# Reading the interface of a minibinder for shikimate kinase

The starting design is a 78-residue minibinder with three helices, modelled against shikimate kinase from Flavobacterium psychrophilum.

Target sequence: MKKIVLVGYMASGKTEIGKLLSKKVNLPFLDIDYLIEESLSKTVNEIFEEKGEVFFRKKEHEVFKNKINSKQSFILSLGGGTPCYAENHLFLQKDDVISIYLKGSVATLVDRLKMNKDKRPLLKNLANDELAEFVAKHLFDRNFYYSHCKYTIIIDDKSPFDIVEEIHKILF

Starting binder: MKVYDDLDGSEAGDALPLVVFIVRIREPTPEEKEFMRAYLEAYRRNLKAFLEEEPDDLFADRARRDLRIVERLLKKVS

Backbone model:
């Protein structure tokens, strides 16, 4: 039984890579946000609006713990914050877990975030250098948790196909 | 409230660090203040409700910490 867990900051491509990998290795692709939404029959936005971030992180921990302790094989994409709460990062080291950090440079992540920042009210008015400073600081705070992955793959200047091939080599 | 919208998946919940960052580096624009007030007021209400319901929960200390931060930020963006 193998549990492949994809970790990375926002815009690292966890979902795209997970879906491509799912097709290549014939394992179901799962997203932690979707699992949380199914558990509560509410969207992530509804959960945050009605209950707030602390409640969300409590449910996220419960859902992640239950899934990672199951007798199932899958590819699971985590949220960028998932490892950072309730010692969730320790699950990344379990014997039956293949945890992979999709690591992007600040420049790569900022470039990707700029493409969609108009959808987020607080991001849309940030200058590019302000966004880069935020990403650098936020990544610095999260690095401890992401570093608990068993494997790290640099995403900079690689196609999704190249990244999936690197993951496939790890899985042997 | 649209503050929680995703970019490329599940980055919900990063709003508080982003508010803290913006307030630290510069004066927020009027548009930013409007969203920050709405977000912070909603989060304050939700944090108080969480603590009333779950005062001894594993996340209660985090909720108390976030409530203190939210109350300080509301003074700055009001």
């Amino acid at each position: 039984m193998k549990k492949i867990v994809l970790v990375g900051y926002m815009a690292s491509g966890k979902t795209e890579i997970g879906k491509l990998l799912s097709k290549k290795v014939n394992l179901p692709f799962l997203d932690i946000d979707y699992l949380i939404e199914e558990s509560l029959s509410k969207t992530v936005n509804e959960i945050f609006e009605e209950k707030g971030e602390v409640f969300f992180r409590k449910k996220e921990h419960e859902v992640f713990k239950n899934k990672i302790n199951s007798k199932q094989s899958f590819i699971l994409s985590l949220g960028g914050g998932t490892p950072c709460y309730a010692e969730n990062h320790l699950f990344l080291q379990k014997d039956d877990v293949i945890s992979i950090y999709l690591k992007g440079s600040v420049a790569t992540l900022v470039d990707r975030l700029k493409m969609n920042k108009d959808k987020r009210p607080l991001l849309k008015n940030l200058a590019n250098d302000e966004l880069a400073e935020f990403v650098a600081k936020h990544l610095f705070d999260r690095n401890f948790y992401y570093s608990h992955c068993k494997y790290t793959i640099i995403i900079d200047d690689k196609s999704p196909f190249d990244i999936v091939e690197e993951i496939h080599k790890i899985l042997f | 409230m649209k503050v929680y919208d995703d970019l490329d998946g599940s980055e919900a919940g990063d709003a508080l660090p982003l508010v803290v960052f913006i307030v630290r580096i510069r004066e927020p624009t009027p548009e930013e203040k409007e969203f920050m007030r709405a977000y912070l007021e909603a989060y304050r209400r939700n944090l108080k409700a969480f603590l009333e319901e779950e005062p001894d929960d594993l996340f209660a200390d985090r909720a108390r910490r976030d409530l203190r931060i939210v109350e300080r930020l509301l003074k700055k963006v009001s």

The binder's first helix lays L18, F21 and I22 across a hydrophobic patch formed by target L122, L123, L126 and F134, while binder E11 and D14 pair with target R142. The second and third helices cover the target's stretch from F48 to K58, and the binder's opening loop reaches target F48 and R120.

All structures here are predictions, and the verdicts on binding are computed from them, not measured. Each candidate is compared with its parent, the best design up to that point.

## D6Y + E41R + L47A

What does D6Y + E41R + L47A do to the starting design? The candidate ranks about level and is set aside. In the opening loop, Y6 finds target P121 and L122, but shortening binder L47 removes its contact with target V54. R41 makes no lasting contact, and binder E11 and E31 lose their salt bridges, so gains and losses may cancel.

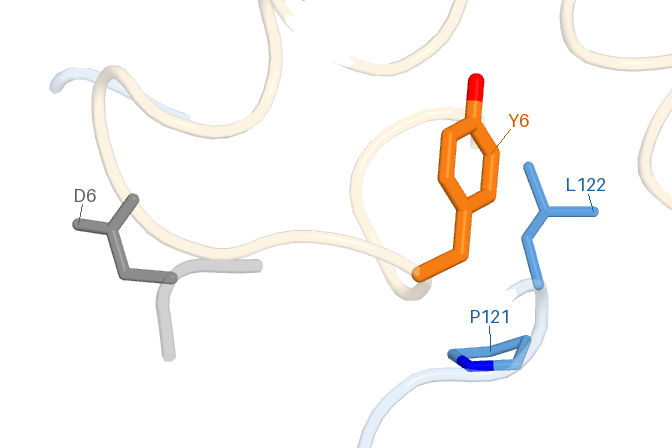
D6Y near target P121 and L122, with the old binder overlaid on the new pose, the old side chain gray, the new one orange and target residues blue. Here and below, any dashes link polar atoms that lie close in one sampled model; a bond that most other predictions lack is treated as absent in the text.

## Y4H + M36V + F59D

How does Y4H + M36V + F59D fare? It is predicted to bind more weakly and is dropped. On helix 3, F59 lies against target V54, R57, K58 and A86, whereas aspartate only grazes V54 and K58. Binder H4 keeps target F48 but loses E53, and binder V36 still meets target L122. Losing the broad ring at 59 is a plausible cause, though it is not tested alone.

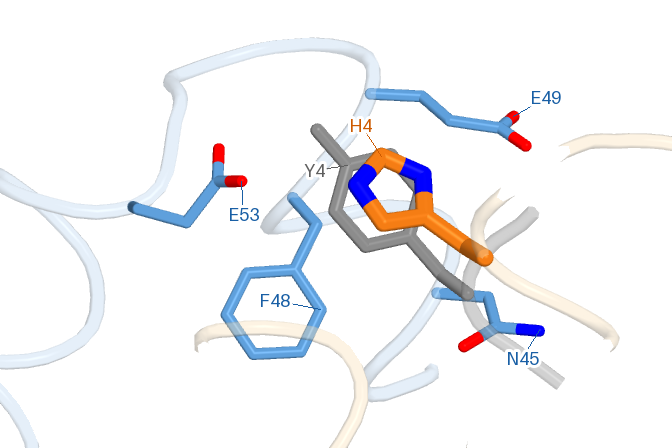
Y4H beside target N45, F48, E49 and E53.

## S10E + G13A + F21H

What happens when helix 1 takes S10E + G13A + F21H? This candidate is predicted to bind more tightly and becomes the parent. Binder H21 retains the old ring's contacts with target E133 and F134 and adds a hydrogen bond to the E130 backbone, which phenylalanine's side chain cannot make. Binder E10 trades serine's hydrogen bonds to target D33 for contact with target M10. A13 makes little contact, but alanine may steady the helix better than glycine. The credit belongs to the set.

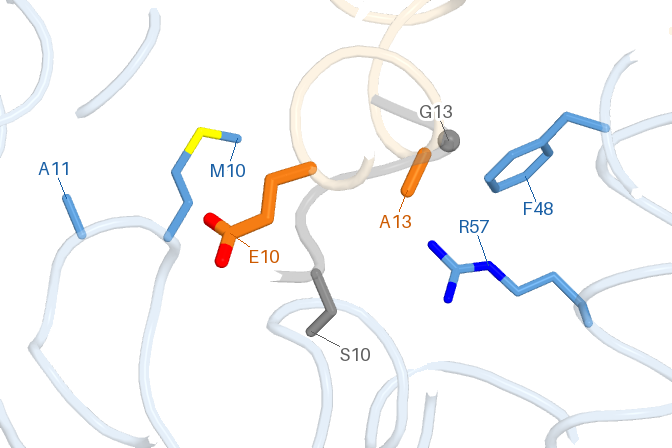
S10E and G13A near target M10, A11, F48 and R57, with the old binder overlaid on the new pose.

## M1V + L18I + R24E

Does M1V + L18I + R24E shift the prediction? Hardly, and the parent stays. Binder I18 covers target L122, L123 and F134 as leucine does, and position 1 remains peripheral. Reversing the charge at 24 removes a likely repulsion from target K137 but also a salt bridge to target E133, perhaps an even trade.

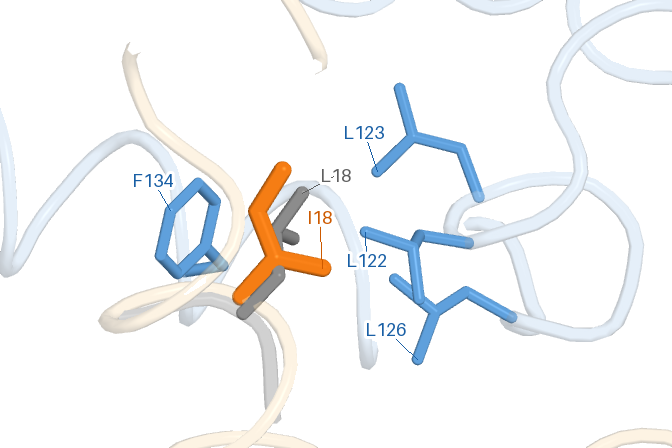
L18I among target L122, L123, L126 and F134.

## Y4V + A13Q + Y43K

Where does Y4V + A13Q + Y43K land? It ranks lower and is discarded. Binder Q13 gains hydrogen bonds to target D33 and R57, and binder K43 pairs with target E53. In the opening loop, however, V4 gives up tyrosine's contact with target F48 and its hydrogen bond to E53. New polar bonds must repay the cost of shedding water, and these may not make up for the losses.

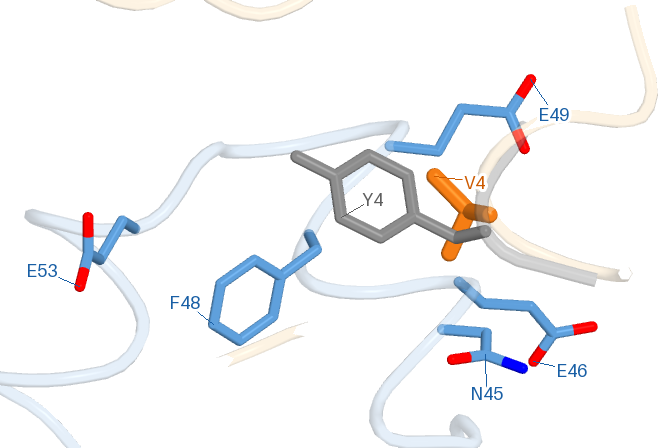
Y4V beside target N45, E46, F48, E49 and E53.

## L7F + E11Q + R24Y

What follows from L7F + E11Q + R24Y? Predicted binding is essentially unchanged, so the parent remains. Binder F7 still reaches target L122, and binder Q11 stays against target R120 while losing a hydrogen bond to the L122 backbone. Y24 has no lasting partner, again suggesting that the binder can spare arginine there.

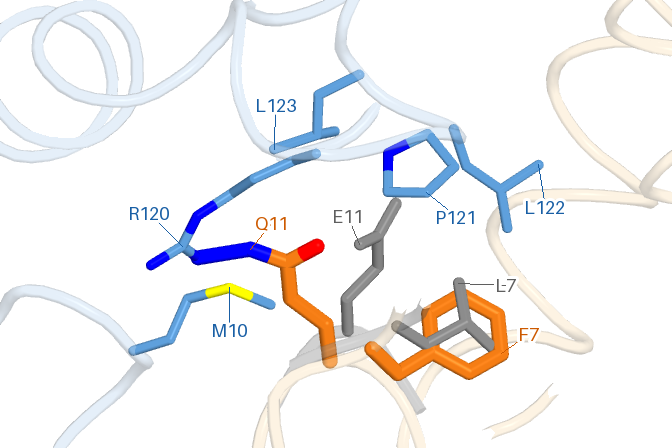
E11Q and L7F near target M10 and R120 through L123.

## G9P + L18M + A60S

How does G9P + L18M + A60S compare? It ranks slightly higher, and all three mutations carry forward. The flexible M18 side chain keeps target L122, L123 and F134 and also reaches target M10. Binder P9 brushes the target and may stiffen the start of helix 1, where proline is readily accommodated, while S60 has no steady partner. Binder D14 also gains a salt bridge to target R57. Any of these changes could contribute.

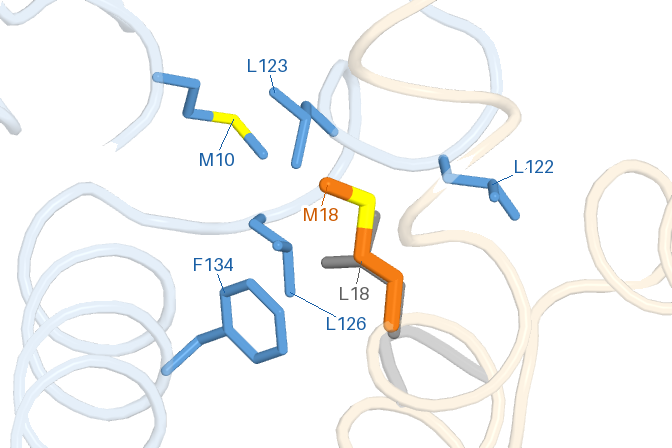
L18M among target M10, L122, L123, L126 and F134.

## D14N + N46Q + L58E

What is the effect of D14N + N46Q + L58E? It is predicted to impair binding severely and is rejected. In the parent, binder D14 bridges target R57 and R142, binder N46 bonds to the backbone of target F48 and E49, and binder L58 only skims target A86. The candidate cannot be placed reliably, so its contacts are unknown. Removing a negative charge between two arginines is one reasonable suspect.

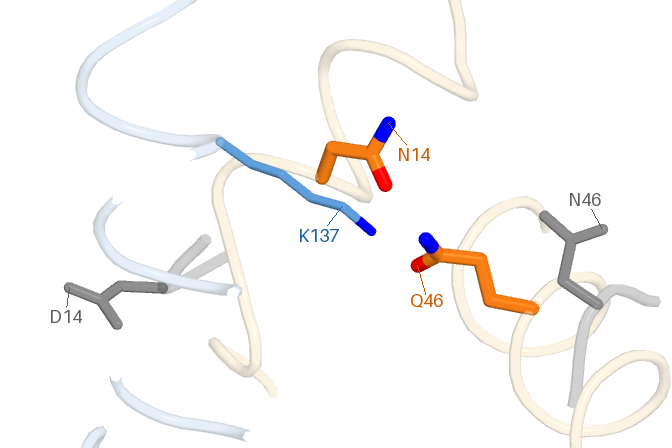
D14N and N46Q with target K137, the old binder overlaid on the new pose.

## K2N + D14N + L58E

And what of K2N + D14N + L58E? It ranks far lower, leaving the parent in place. Binder K2 ordinarily rests against target E49, but once more there is no trustworthy arrangement to inspect. Both unplaced candidates share D14N + L58E. The parent's salt bridges point toward D14N, although a penalty from L58E cannot be excluded.

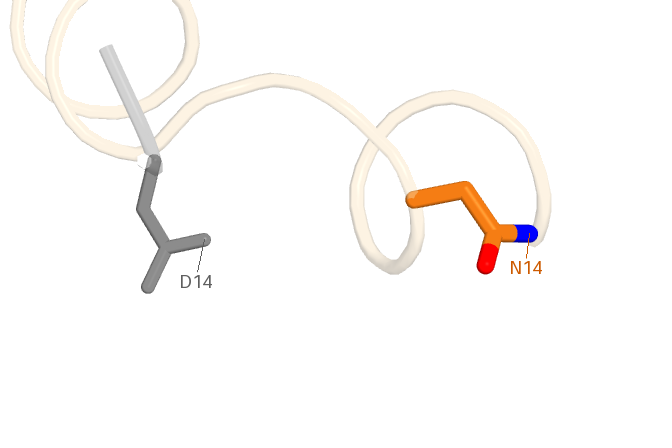
D14N with the old binder overlaid on the new pose and no target residue near enough to draw.

## K2N + V3P + N46Q

How does the parent respond to K2N + V3P + N46Q? The ranking holds about steady, and the candidate is not adopted. Binder Q46 preserves the bonds to the backbone of target F48 and E49. Binder N2 gains a hydrogen bond to E49, while P3, lacking a backbone NH, loses one. K2N and N46Q thus look tolerable, which strengthens the case against D14N + L58E.

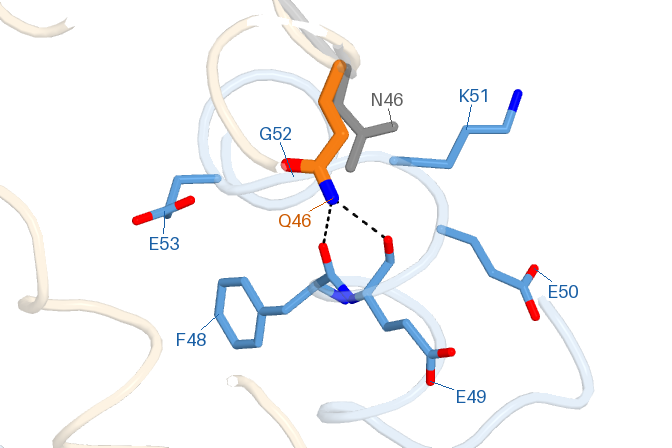
N46Q along target F48 through E53.

## Y4H + I25M + Y43N

Does Y4H + I25M + Y43N make a difference? It is predicted to bind about as well as the parent, which stays. Binder H4 keeps a ring against target F48, binder M25 still touches target E130, and N43 on helix 2 lets go of target E53. This tolerance hints that Y4H was not the main burden when combined with M36V + F59D, though the parent differs.

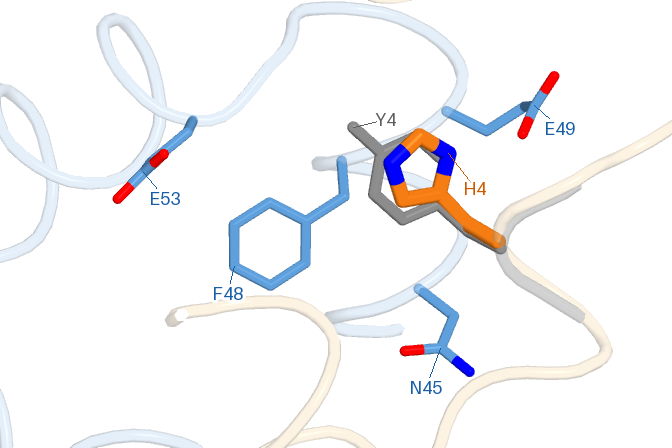
Y4H near target N45, F48, E49 and E53.

## V3R + H21W + D66V

What comes of V3R + H21W + D66V? The candidate is predicted to bind much more weakly and is dropped. Binder W21 keeps the bond to the target's E130 backbone and adds contacts with target L126 and K137, while binder V66 loses only a faint contact. The opening loop loosens, however: positions 3 and 4 lose bonds to target E49, and L7 leaves target L122. That loosening or tryptophan's bulk could matter, but the contacts do not clearly explain so large a drop.

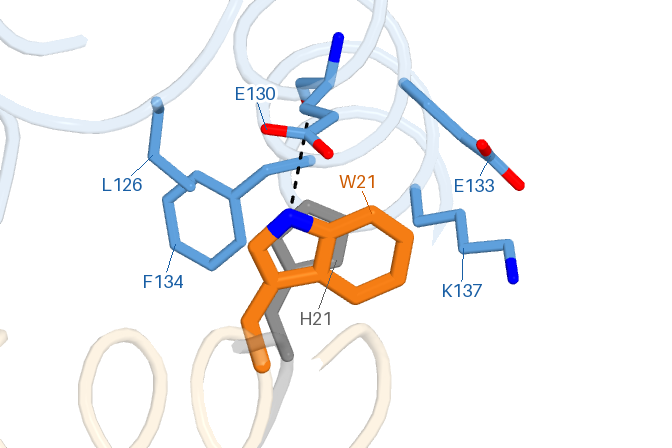
H21W among target L126, E130, E133, F134 and K137.

## P17F + I22Y + D57Y

Where does P17F + I22Y + D57Y rank? Lower than the parent, so it goes no further. On helix 1, F17 extends to target K137 and H138, but position 22 shifts from target L122 to L126, and binder M18 loses target M10 and L123. Binder Y57 also forfeits the salt bridge to target K58. The larger rings may disturb an existing fit more than they add to it.

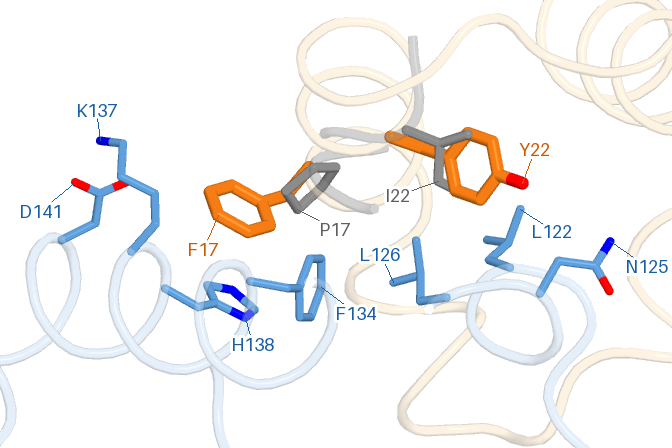
P17F and I22Y near target L122, L126, F134, K137 and H138.

## E11L + R26E + E31W

What does E11L + R26E + E31W bring? It is predicted to impair binding greatly, and the parent is retained. R26E, in the loop after helix 1, turns a salt bridge with target E130 into a meeting of negative charges. Binder W31 loses the pairing with target K124, and binder L11 loses the bond to the target's L122 backbone. These polar losses probably add up, although their shares are unknown.

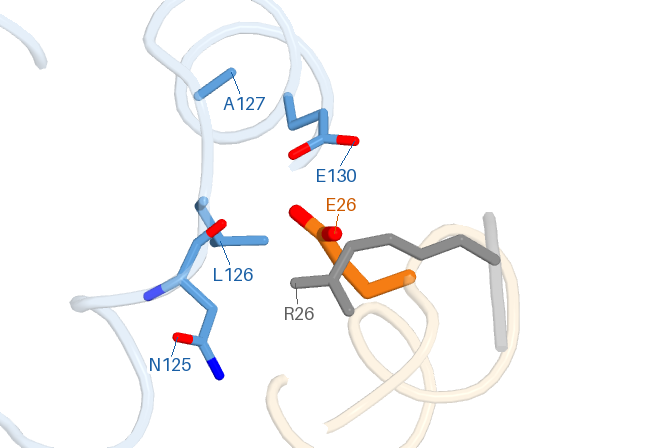
R26E beside target N125, L126, A127 and E130.

## K2N + D6I + N46Q

How does K2N + D6I + N46Q turn out? It is predicted to improve binding slightly and becomes the parent. Binder I6 settles against target P121, a nonpolar ring that aspartate only grazes, while binder N2 and Q46 bond as they did alongside V3P. That earlier combination was neutral on the same parent, so the gain plausibly reflects D6I, the retention of V3, or both.

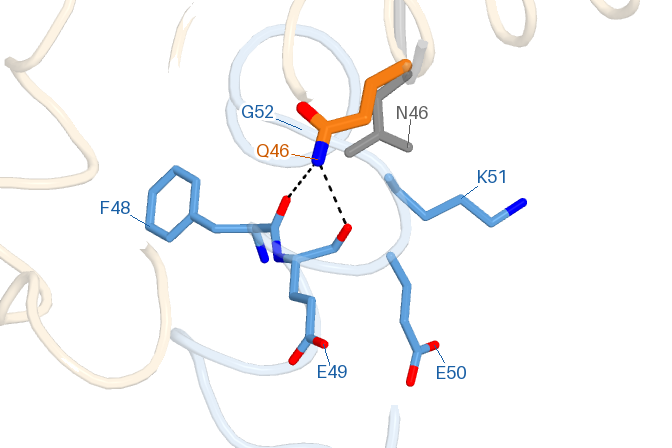
N46Q along target F48 through G52.

## D14L + Q46Y + F59V

What results from D14L + Q46Y + F59V? Predicted binding is weaker, and the mutations are not kept. Binder L14 touches target M10 but cannot form salt bridges with target R57 and R142. Binder Y46 loses the bond to the target's F48 backbone, and the smaller V59 no longer reaches target H61. Each loss may contribute.

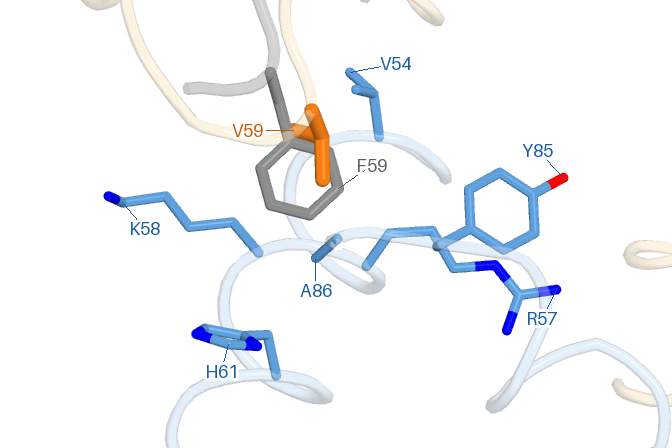
F59V among target V54, R57, K58, H61, Y85 and A86.

## L7Y + A13G + F59L

How does L7Y + A13G + F59L fare? It ranks far below the parent and is discarded. In the parent, binder L7 lies against target P121 and L122, the backbone of binder A13 bonds to target R57, and F59 seats helix 3. No dependable placement emerges for the candidate, so its contacts offer no explanation. The starting design sits on the target with G13, which suggests that glycine is not the whole cause.

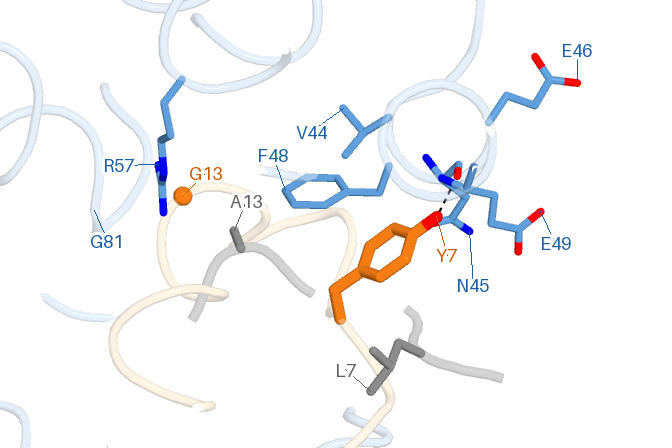
L7Y and A13G near target V44, N45, F48, E49 and R57, with the old binder overlaid on the new pose.

## The resulting design and the target's preferences

The best design carries K2N + D6I + G9P + S10E + G13A + L18M + F21H + N46Q. It ranks far higher than the start, and its interface is predicted with confidence.

Final binder: MNVYDILDPEEAADALPMVVHIVRIREPTPEEKEFMRAYLEAYRRQLKAFLEEEPDDLFSDRARRDLRIVERLLKKVS

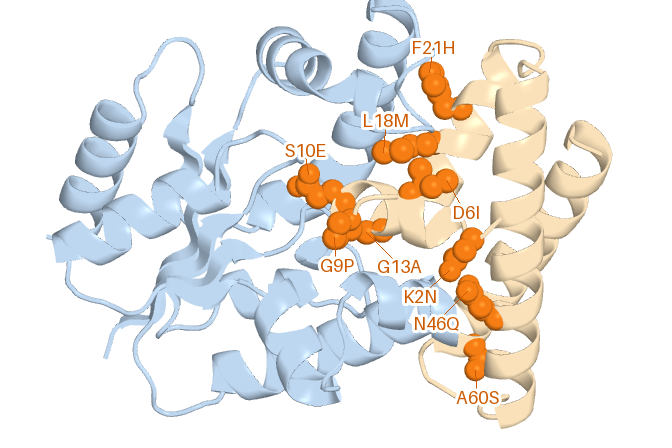
The whole final complex, with the target pale blue, the binder pale orange and side chains that differ from the start as orange spheres.

Because the mutations come in groups, preferences at single positions are inferences. On binder helix 1, the predictions favor P9, E10 and A13, moderately sized hydrophobic side chains at 18 and 22 against the patch around target L122, and histidine at 21 to combine ring contact with a hydrogen bond. Elsewhere on the binder they favor a ring at 4 against target F48, nonpolar residues at 6 and 7 near target P121, an amide at 46 facing the target's backbone, and phenylalanine at 59 over target V54 and its neighbors.

They also favor matched charges: binder D14 with target R57 and R142, binder R26 with target E130, binder E31 with target K124, and binder D57 with target K58. Binder positions 1, 24 and 25 appear forgiving. The changes to avoid, according to the predictions, are stripping or reversing those paired charges, shrinking F59, and adding bulky rings at 17, 21 or 22 simply to make more contact.